Single edits to a minibinder against an H-type lectin domain protein

The target is an H-type lectin domain-containing protein from Roseobacteraceae.

Target sequence: MRNTTFRSQRTGVAQGDVEVFSEFDSGGSMWTGSGGRERRLNVRFDHPFRAIPAVQVTASLMDMHQDTAHRSELVAENISETGFDVVFRTWSDSRVARVRAAWMAIGDLPFEDDWDVE

Starting binder sequence: GIKEREVRLKFDIRRSLVSELMNRVSQELSRVGGGVSTSKDWGDEDRPKDDDRVIEPVDLTLYVPEDIDVDLEALAAKVRAIYEEVVREADQ

A model of the two together, with the target as the first chain:
């Protein structure tokens, strides 16, 4: 368990939804291959946080082959004030057509006087 | 539907530096509405789980919307320069 303490009087939330990959039409190895496989997508915040934010990622779409076990790991890695990586991993004989991820970051905002809080 | 132009690059890079490379390349691509991703396949081989000094090939795919007039060769050269900078800084 990890607790994140914010020190700024201004806390912000950034959110998005991204396509991590889509390999059904292309015949990419997520769909046609086997063994350990990883896709990593860098996500940049529109505005940097003052300190490392807390980030959560969840699947908004996961399209997997009906005949294989559903093996998936979807995580945020390498979180910084400016962005993070969305990482999807699978292994063994799983076949994955496409994955979309919803993400949310919560953290301290800069003291900059131009930031709009809506 | 909407198409993206892409260019694929391969770099040998220390595993621990991949995130920094991705971050800087993504920043460069965002200026033209594009993005960057990596793919890695281990096949049947186990990979060291805790050795961040491993230098391995990483496939980068750069995406640019088709309607953006960007010289892909120049963009690739900028990305190669970013890679060189990341590696150089890590060696210091």
């Amino acid at each position: 368990m990890r607790n994140t303490t914010f020190r700024s009087q201004r806390t912000g939330v950034a959110q998005g939804d991204v396509e991590v990959f889509s390999e059904f039409d292309s015949g990419g190895s997520m769909w046609t291959g086997s063994g350990g496989r990883e896709r990593r997508l860098n996500v940049r915040f529109d505005h940097p946080f003052r300190a490392i934010p807390a980030v959560q990622v969840t699947a908004s779409l996961m399209d997997m082959h009906q005949d294989t076990a559903h093996r998936s790991e979807l995580v945020a890695e390498n979180i910084s004030e400016t962005g993070f990586d969305v990482v999807f991993r699978t292994w063994s004989d799983s076949r994955v057509a496409r994955v979309r991820a919803a993400w949310m970051a919560i953290g301290d905002l800069p003291f900059e006087d131009d930031w709009d809080v809506e | 539907g909407i198409k993206e132009r892409e260019v694929r690059l391969k770099f040998d890079i220390r595993r621990s530096l991949v995130s920094e490379l991705m971050n800087r390349v993504s920043q460069e691509l965002s200026r033209v509405g594009g993005g960057v991703s990596t793919s890695k396949d281990w096949g049947d081989e186990d990979r060291p789980k805790d050795d961040d000094r491993v230098i391995e090939p990483v496939d980068l795919t750069l995406y640019v919307p088709e309607d953006i007039d960007v010289d892909l060769e120049a963009l690739a050269a900028k990305v190669r320069a970013i890679y060189e900078e990341v590696v150089r800084e890590a060696d210091q």

All structures and binding effects described here are computed, and none has been measured.

The first round tests S39D in the binder's second strand, where Ser39 rests against target Arg39. The S39D variant is predicted to bind worse than the starting design, which remains the running best. It cannot be placed reliably on the target, so its contacts are unknown. A nearby arginine, it seems, is not enough to make an acid useful.

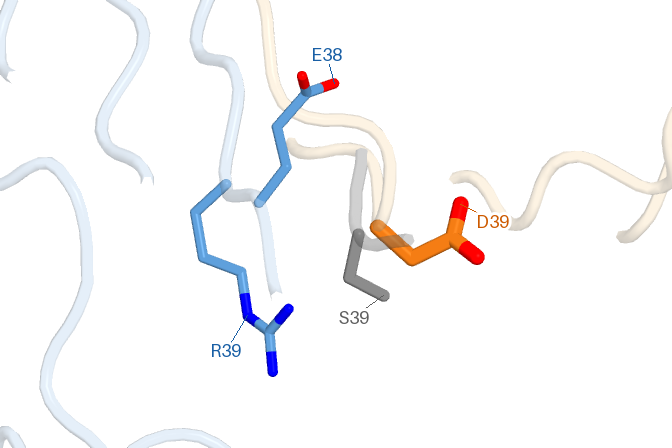
S39D near target Glu38 and Arg39, with the variant laid onto the earlier pose, the old side chain gray, the new one orange and target residues blue. The close-ups each come from a single predicted structure, whose polar contacts are dashed; the text follows the consensus of the predictions, so the two can differ.

Round 2 tests S37D on the same strand, where Ser37 grazes target Arg40 and Leu41. This edit is expected to lower affinity and is dropped. The modelled complex is too uncertain to interpret, although a charged group may be costly to bury beside a leucine.

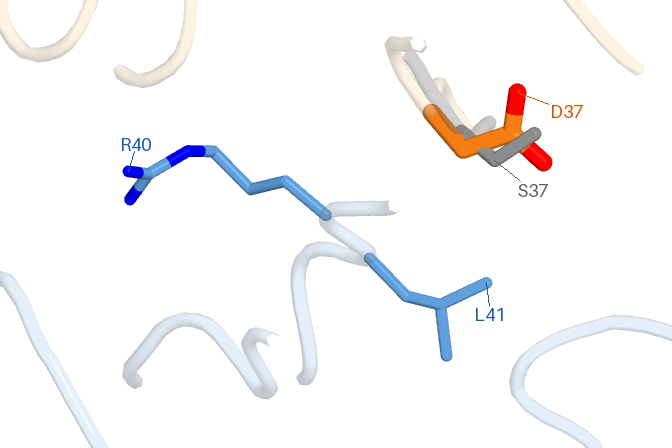
S37D with target Arg40 and Leu41.

Round 3 tests T38V. Binder Thr38 pairs with the target strand through backbone hydrogen bonding to Arg40. Predicted binding is enhanced, and this variant becomes the running best. Val38 keeps the pairing, and binder Lys40 now lies against target Glu38. Valine replaces threonine's hydroxyl with a methyl group, which suggests that the position prefers a nonpolar side chain.

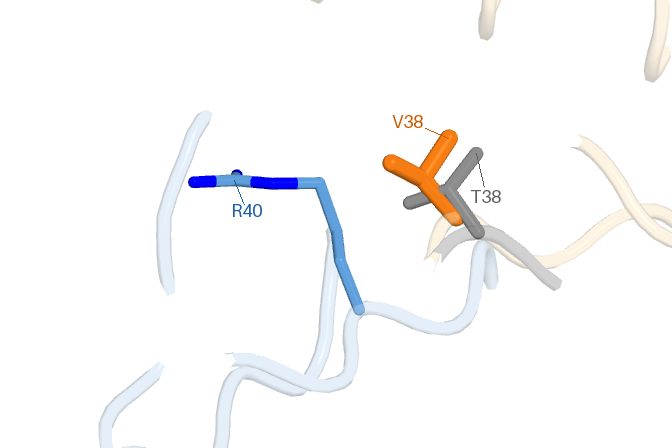
T38V with target Arg40.

Round 4 tests E45L in the loop after the strand, where the backbone of Glu45 hydrogen-bonds to that of target Gly36. The variant is predicted to bind about equally well and is not kept. Leu45 only brushes target Gly35 and Gly36, so neither the glutamate nor its backbone bond appears essential.

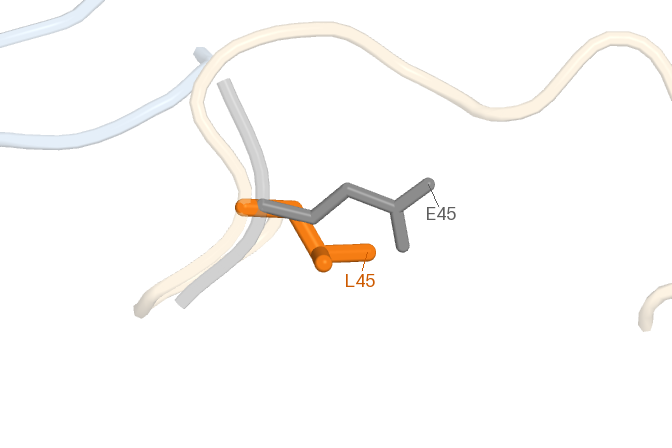
E45L, with no target residue close enough to be drawn.

Round 5 tests S37W. In the running best, Ser37 sits against target Leu41. The edit is expected to lower affinity sharply and is discarded. No dependable binding arrangement emerges. Together with the aspartate result, this suggests a tight site that suits a small, uncharged residue.

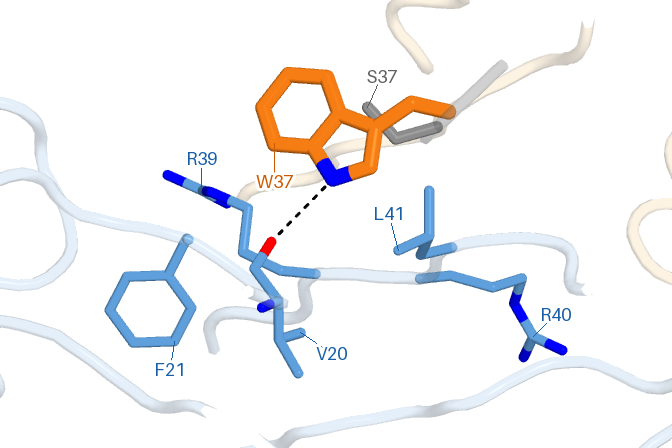
S37W with target Val20, Phe21, Arg39, Arg40 and Leu41.

Round 6 tests V38L, at the strand residue whose backbone pairs with target Arg40. Predicted binding is greatly enhanced, and Leu38 is carried forward. The pairing persists, and binder Lys40 gains a hydrogen bond to target Arg39 involving the backbone. Leucine adds no direct contact, so the longer nonpolar side chain may act by seating the strand better.

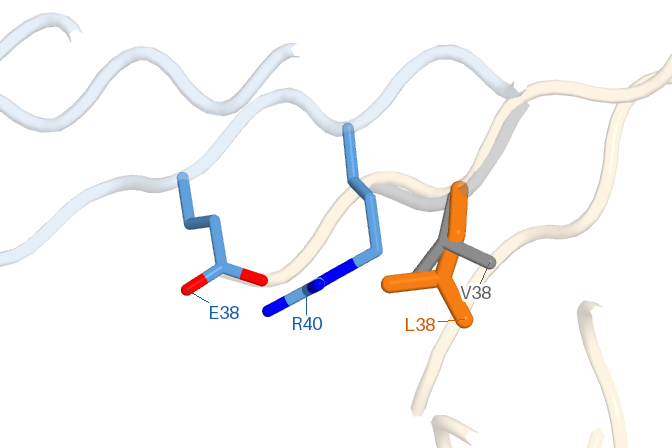
V38L with target Glu38 and Arg40.

Round 7 tests D41T. Asp41, further along the binder strand, hydrogen-bonds to target Ser29 and forms a salt bridge with target Arg39. The variant is predicted to bind far worse and is not kept. Thr41 makes only glancing contact with target Ser29, Gly36 and Arg37, and binder Lys40 loses its new bond to Arg39. A neutral hydroxyl probably cannot replace a carboxylate that serves both polar partners.

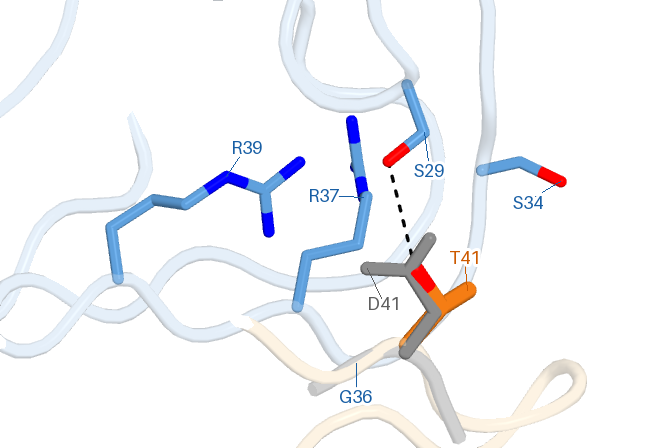
D41T with target Ser29, Ser34, Gly36, Arg37 and Arg39.

Round 8 tests D41Q, replacing the same aspartate that engages target Ser29 and Arg39. The edit is expected to lower affinity, so Asp41 stays. Gln41 leans on target Arg37 instead, and binder Lys40 loses both its salt bridge with target Glu38 and its bond to Arg39. New backbone bonding between binder Gly43 and target Gly36 does not compensate. The missing negative charge is again a likely cause.

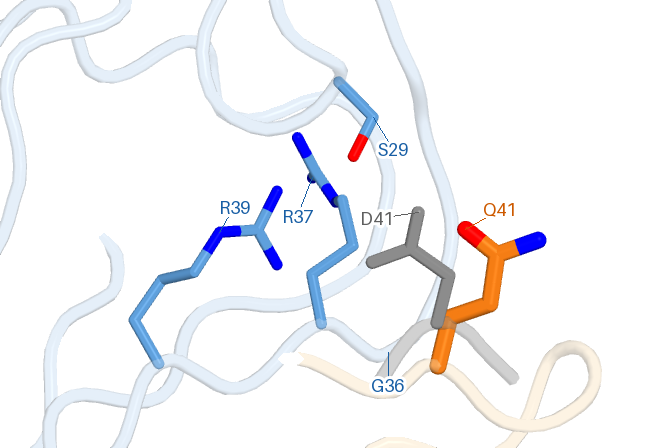
D41Q with target Ser29, Gly36, Arg37 and Arg39.

Round 9 tests G43P in the loop just past the binder strand, where Gly43 skims target Ser34, Gly35 and Gly36. Predicted binding is enhanced, and the variant becomes the running best. Pro43 has only faint contact with Ser34 and Gly35, so the contacts do not explain the gain. Replacing a flexible glycine may help hold the loop in a suitable shape.

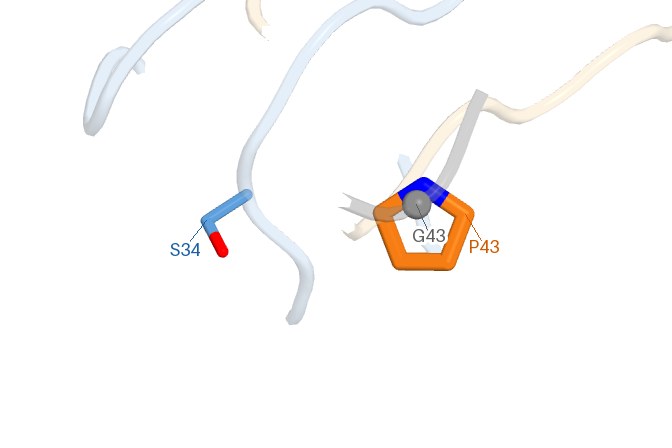
G43P with target Ser34.

Round 10 tests S30N in the binder's first helix, where Ser30 lies against target Arg44. The variant is predicted to bind worse and is set aside. Asn30 is only loosely in touch with Arg44, although binder Ser19 gains a backbone-mediated hydrogen bond to target Asn78. The smaller serine probably fits more snugly against the arginine.

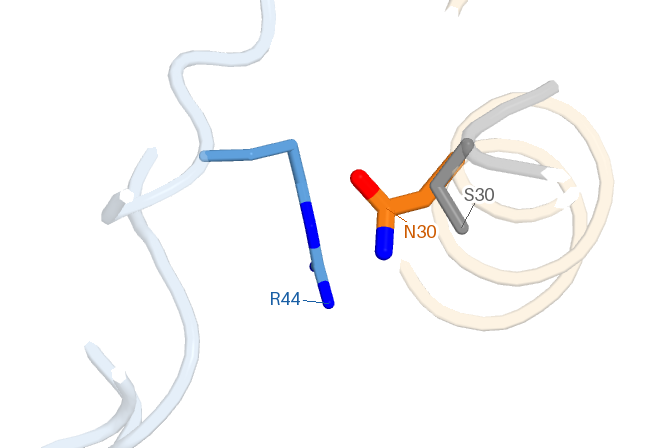
S30N with target Arg44.

Round 11 tests L38V, returning valine to the position paired with target Arg40, now with Pro43 present. The edit is expected to lower affinity, and Leu38 is retained. Backbone pairing is the same with either residue. The result agrees with round 6 and points to a side-chain effect that the direct contacts do not reveal.

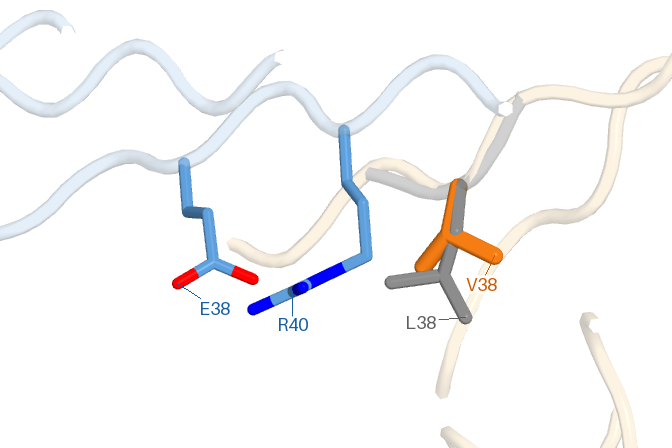
L38V with target Glu38 and Arg40.

Round 12 tests P43I, at the loop proline that lightly meets target Ser34 and Gly35. Predicted binding is roughly preserved, and Pro43 stays. Ile43 bonds backbone to backbone with target Gly36 and covers Gly36, Arg37 and Glu38, while binder Trp42 loses its packing on those same residues. The binder helix also picks up contacts with target Arg40, Asn78 and Asp85. The gains and losses appear to cancel, and since isoleucine is also less flexible than glycine, loop restraint remains a plausible benefit here.

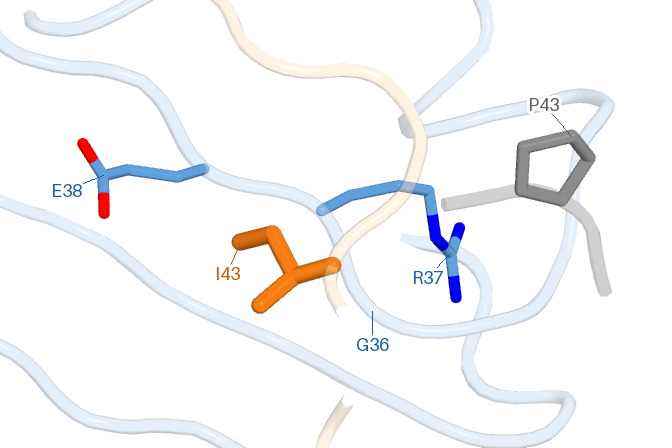
P43I with target Gly36, Arg37 and Glu38, with the old binder laid onto the new pose.

Round 13 tests R47L in the same loop. In the running best, Arg47 forms a salt bridge with target Glu73 and rests on target Trp91. The variant is predicted to bind about equally well and is not adopted. Leu47 gives up the salt bridge but keeps the tryptophan contact, suggesting that nonpolar contact can serve here without the charge.

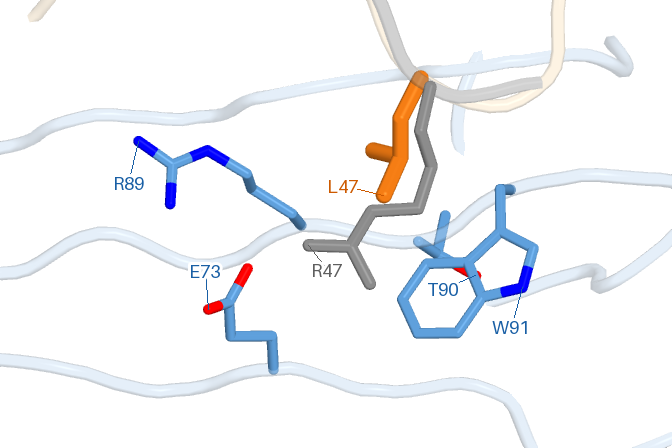
R47L with target Glu73, Arg89, Thr90 and Trp91.

Round 14 tests M22Q in the first helix, where Met22 nestles against target Arg40 and Asn42. The edit is expected to lower affinity greatly and is dropped. Gln22 stays against Arg40 and hydrogen-bonds to it, including to its backbone, and binder Leu38 and Ser39 gain contacts with target Arg40 and Arg39, respectively. However, binder Val36 loses its backbone pairing with target Asn42, and binder Ser37 leaves target Leu41. A polar amide here appears to unsettle that end of the strand pairing.

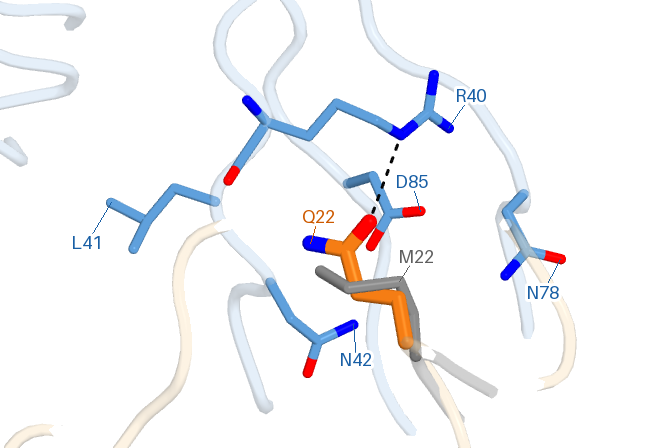
M22Q with target Arg40, Leu41, Asn42, Asn78 and Asp85.

Round 15 tests D41P, again at the aspartate linked to target Ser29 and Arg39. Predicted binding is greatly diminished, and the running best is unchanged. Pro41 only grazes target Gly36, Arg37 and Glu38. Binder Trp42 gains contact with target Arg89, but binder Glu45 loses its backbone bond to target Gly36, and binder Asp46 detaches from target Ser92. Like threonine and glutamine, proline lacks the carboxylate, and its ring may also distort the strand and following loop.

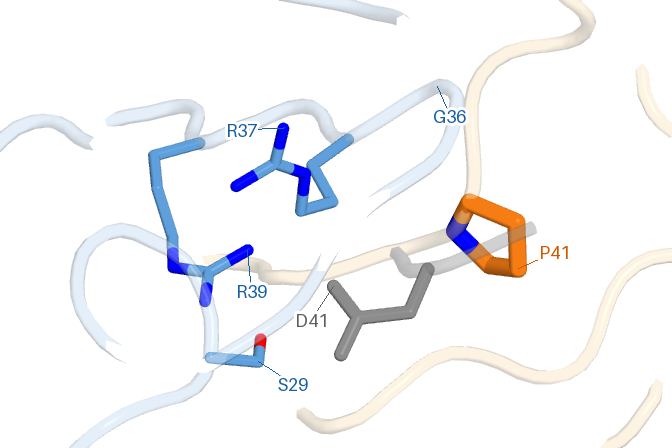
D41P with target Ser29, Gly36, Arg37 and Arg39.

Round 16 tests M22Y, replacing the helix methionine that contacts target Arg40 and Asn42. The variant is predicted to bind far worse and is discarded. Tyr22 lies against target Arg40 and Asp85 and hydrogen-bonds to the latter, while binder Ser26 no longer fits closely against target Asn42. Both replacements of Met22 add hydrogen bonding yet give up its Asn42 contact, so the site probably needs a flexible, nonpolar side chain.

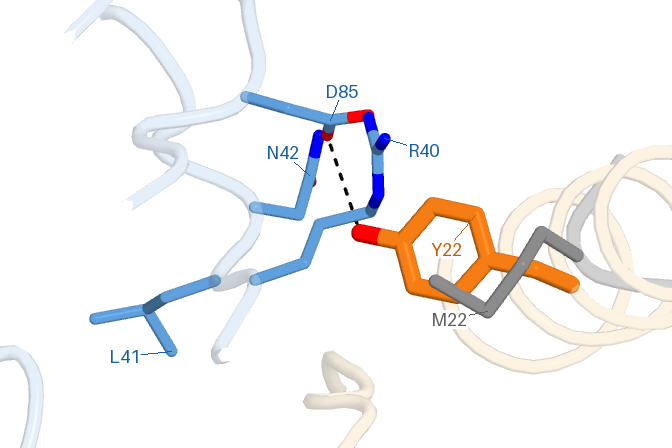
M22Y with target Arg40, Leu41, Asn42 and Asp85, with the old binder laid onto the new pose.

Round 17 tests Q27N in the same helix, where Gln27 makes marginal contact with target Arg44. The edit is expected to leave affinity about the same and is not kept. Asn27 hydrogen-bonds to Arg44, but such a bond may offer little over bonding to water.

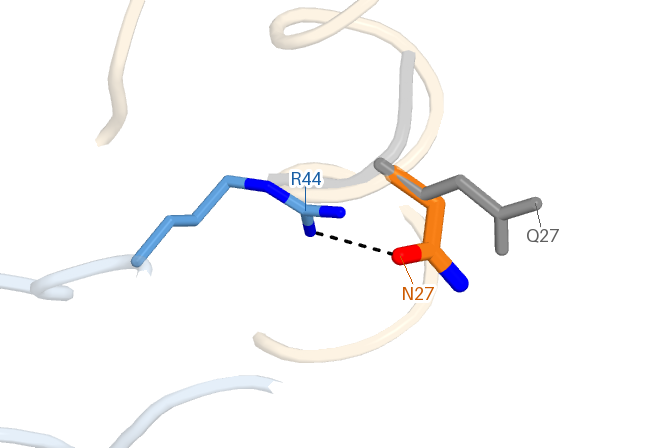
Q27N with target Arg44.

The best design overall is the one from round 9, with Leu38 in place of the starting threonine and Pro43 in place of glycine. It is predicted to bind far better than the starting design, and its interface is modelled with confidence.

Final binder sequence: GIKEREVRLKFDIRRSLVSELMNRVSQELSRVGGGVSLSKDWPDEDRPKDDDRVIEPVDLTLYVPEDIDVDLEALAAKVRAIYEEVVREADQ

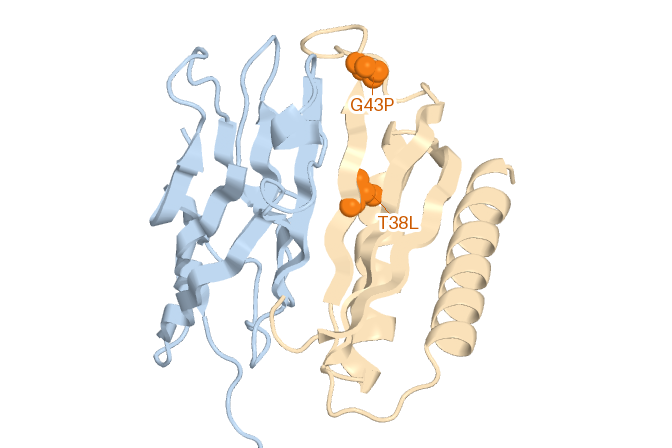
The final complex, with the target pale blue, the binder pale orange and side chains that differ from the start as orange spheres.

For this target, the predictions favor a binder strand that pairs along the target's own, with binder Val36, Leu38, Lys40 and Trp42 bonding through their backbones to target Asn42, Arg40, Glu38 and Gly36, respectively. On that strand they favor a small neutral residue at 37, serine over aspartate at 39, and leucine over valine or threonine at 38. Position 41 does best with aspartate, which engages target Ser29 and Arg39. In the binder helix, they favor flexible, nonpolar methionine at 22 against target Arg40 and Asn42, and compact serine at 30 against target Arg44. In the loop, proline is preferred to glycine at 43, with isoleucine about as good, while positions 45 and 47 tolerate leucine.

The predictions weigh against bulk or negative charge at binder position 37, against removing the acid at 41, and against polar or aromatic replacements at 22. They also discourage trading a close fit for extra hydrogen bonds, which bring no net modelled gain at either 22 or 27.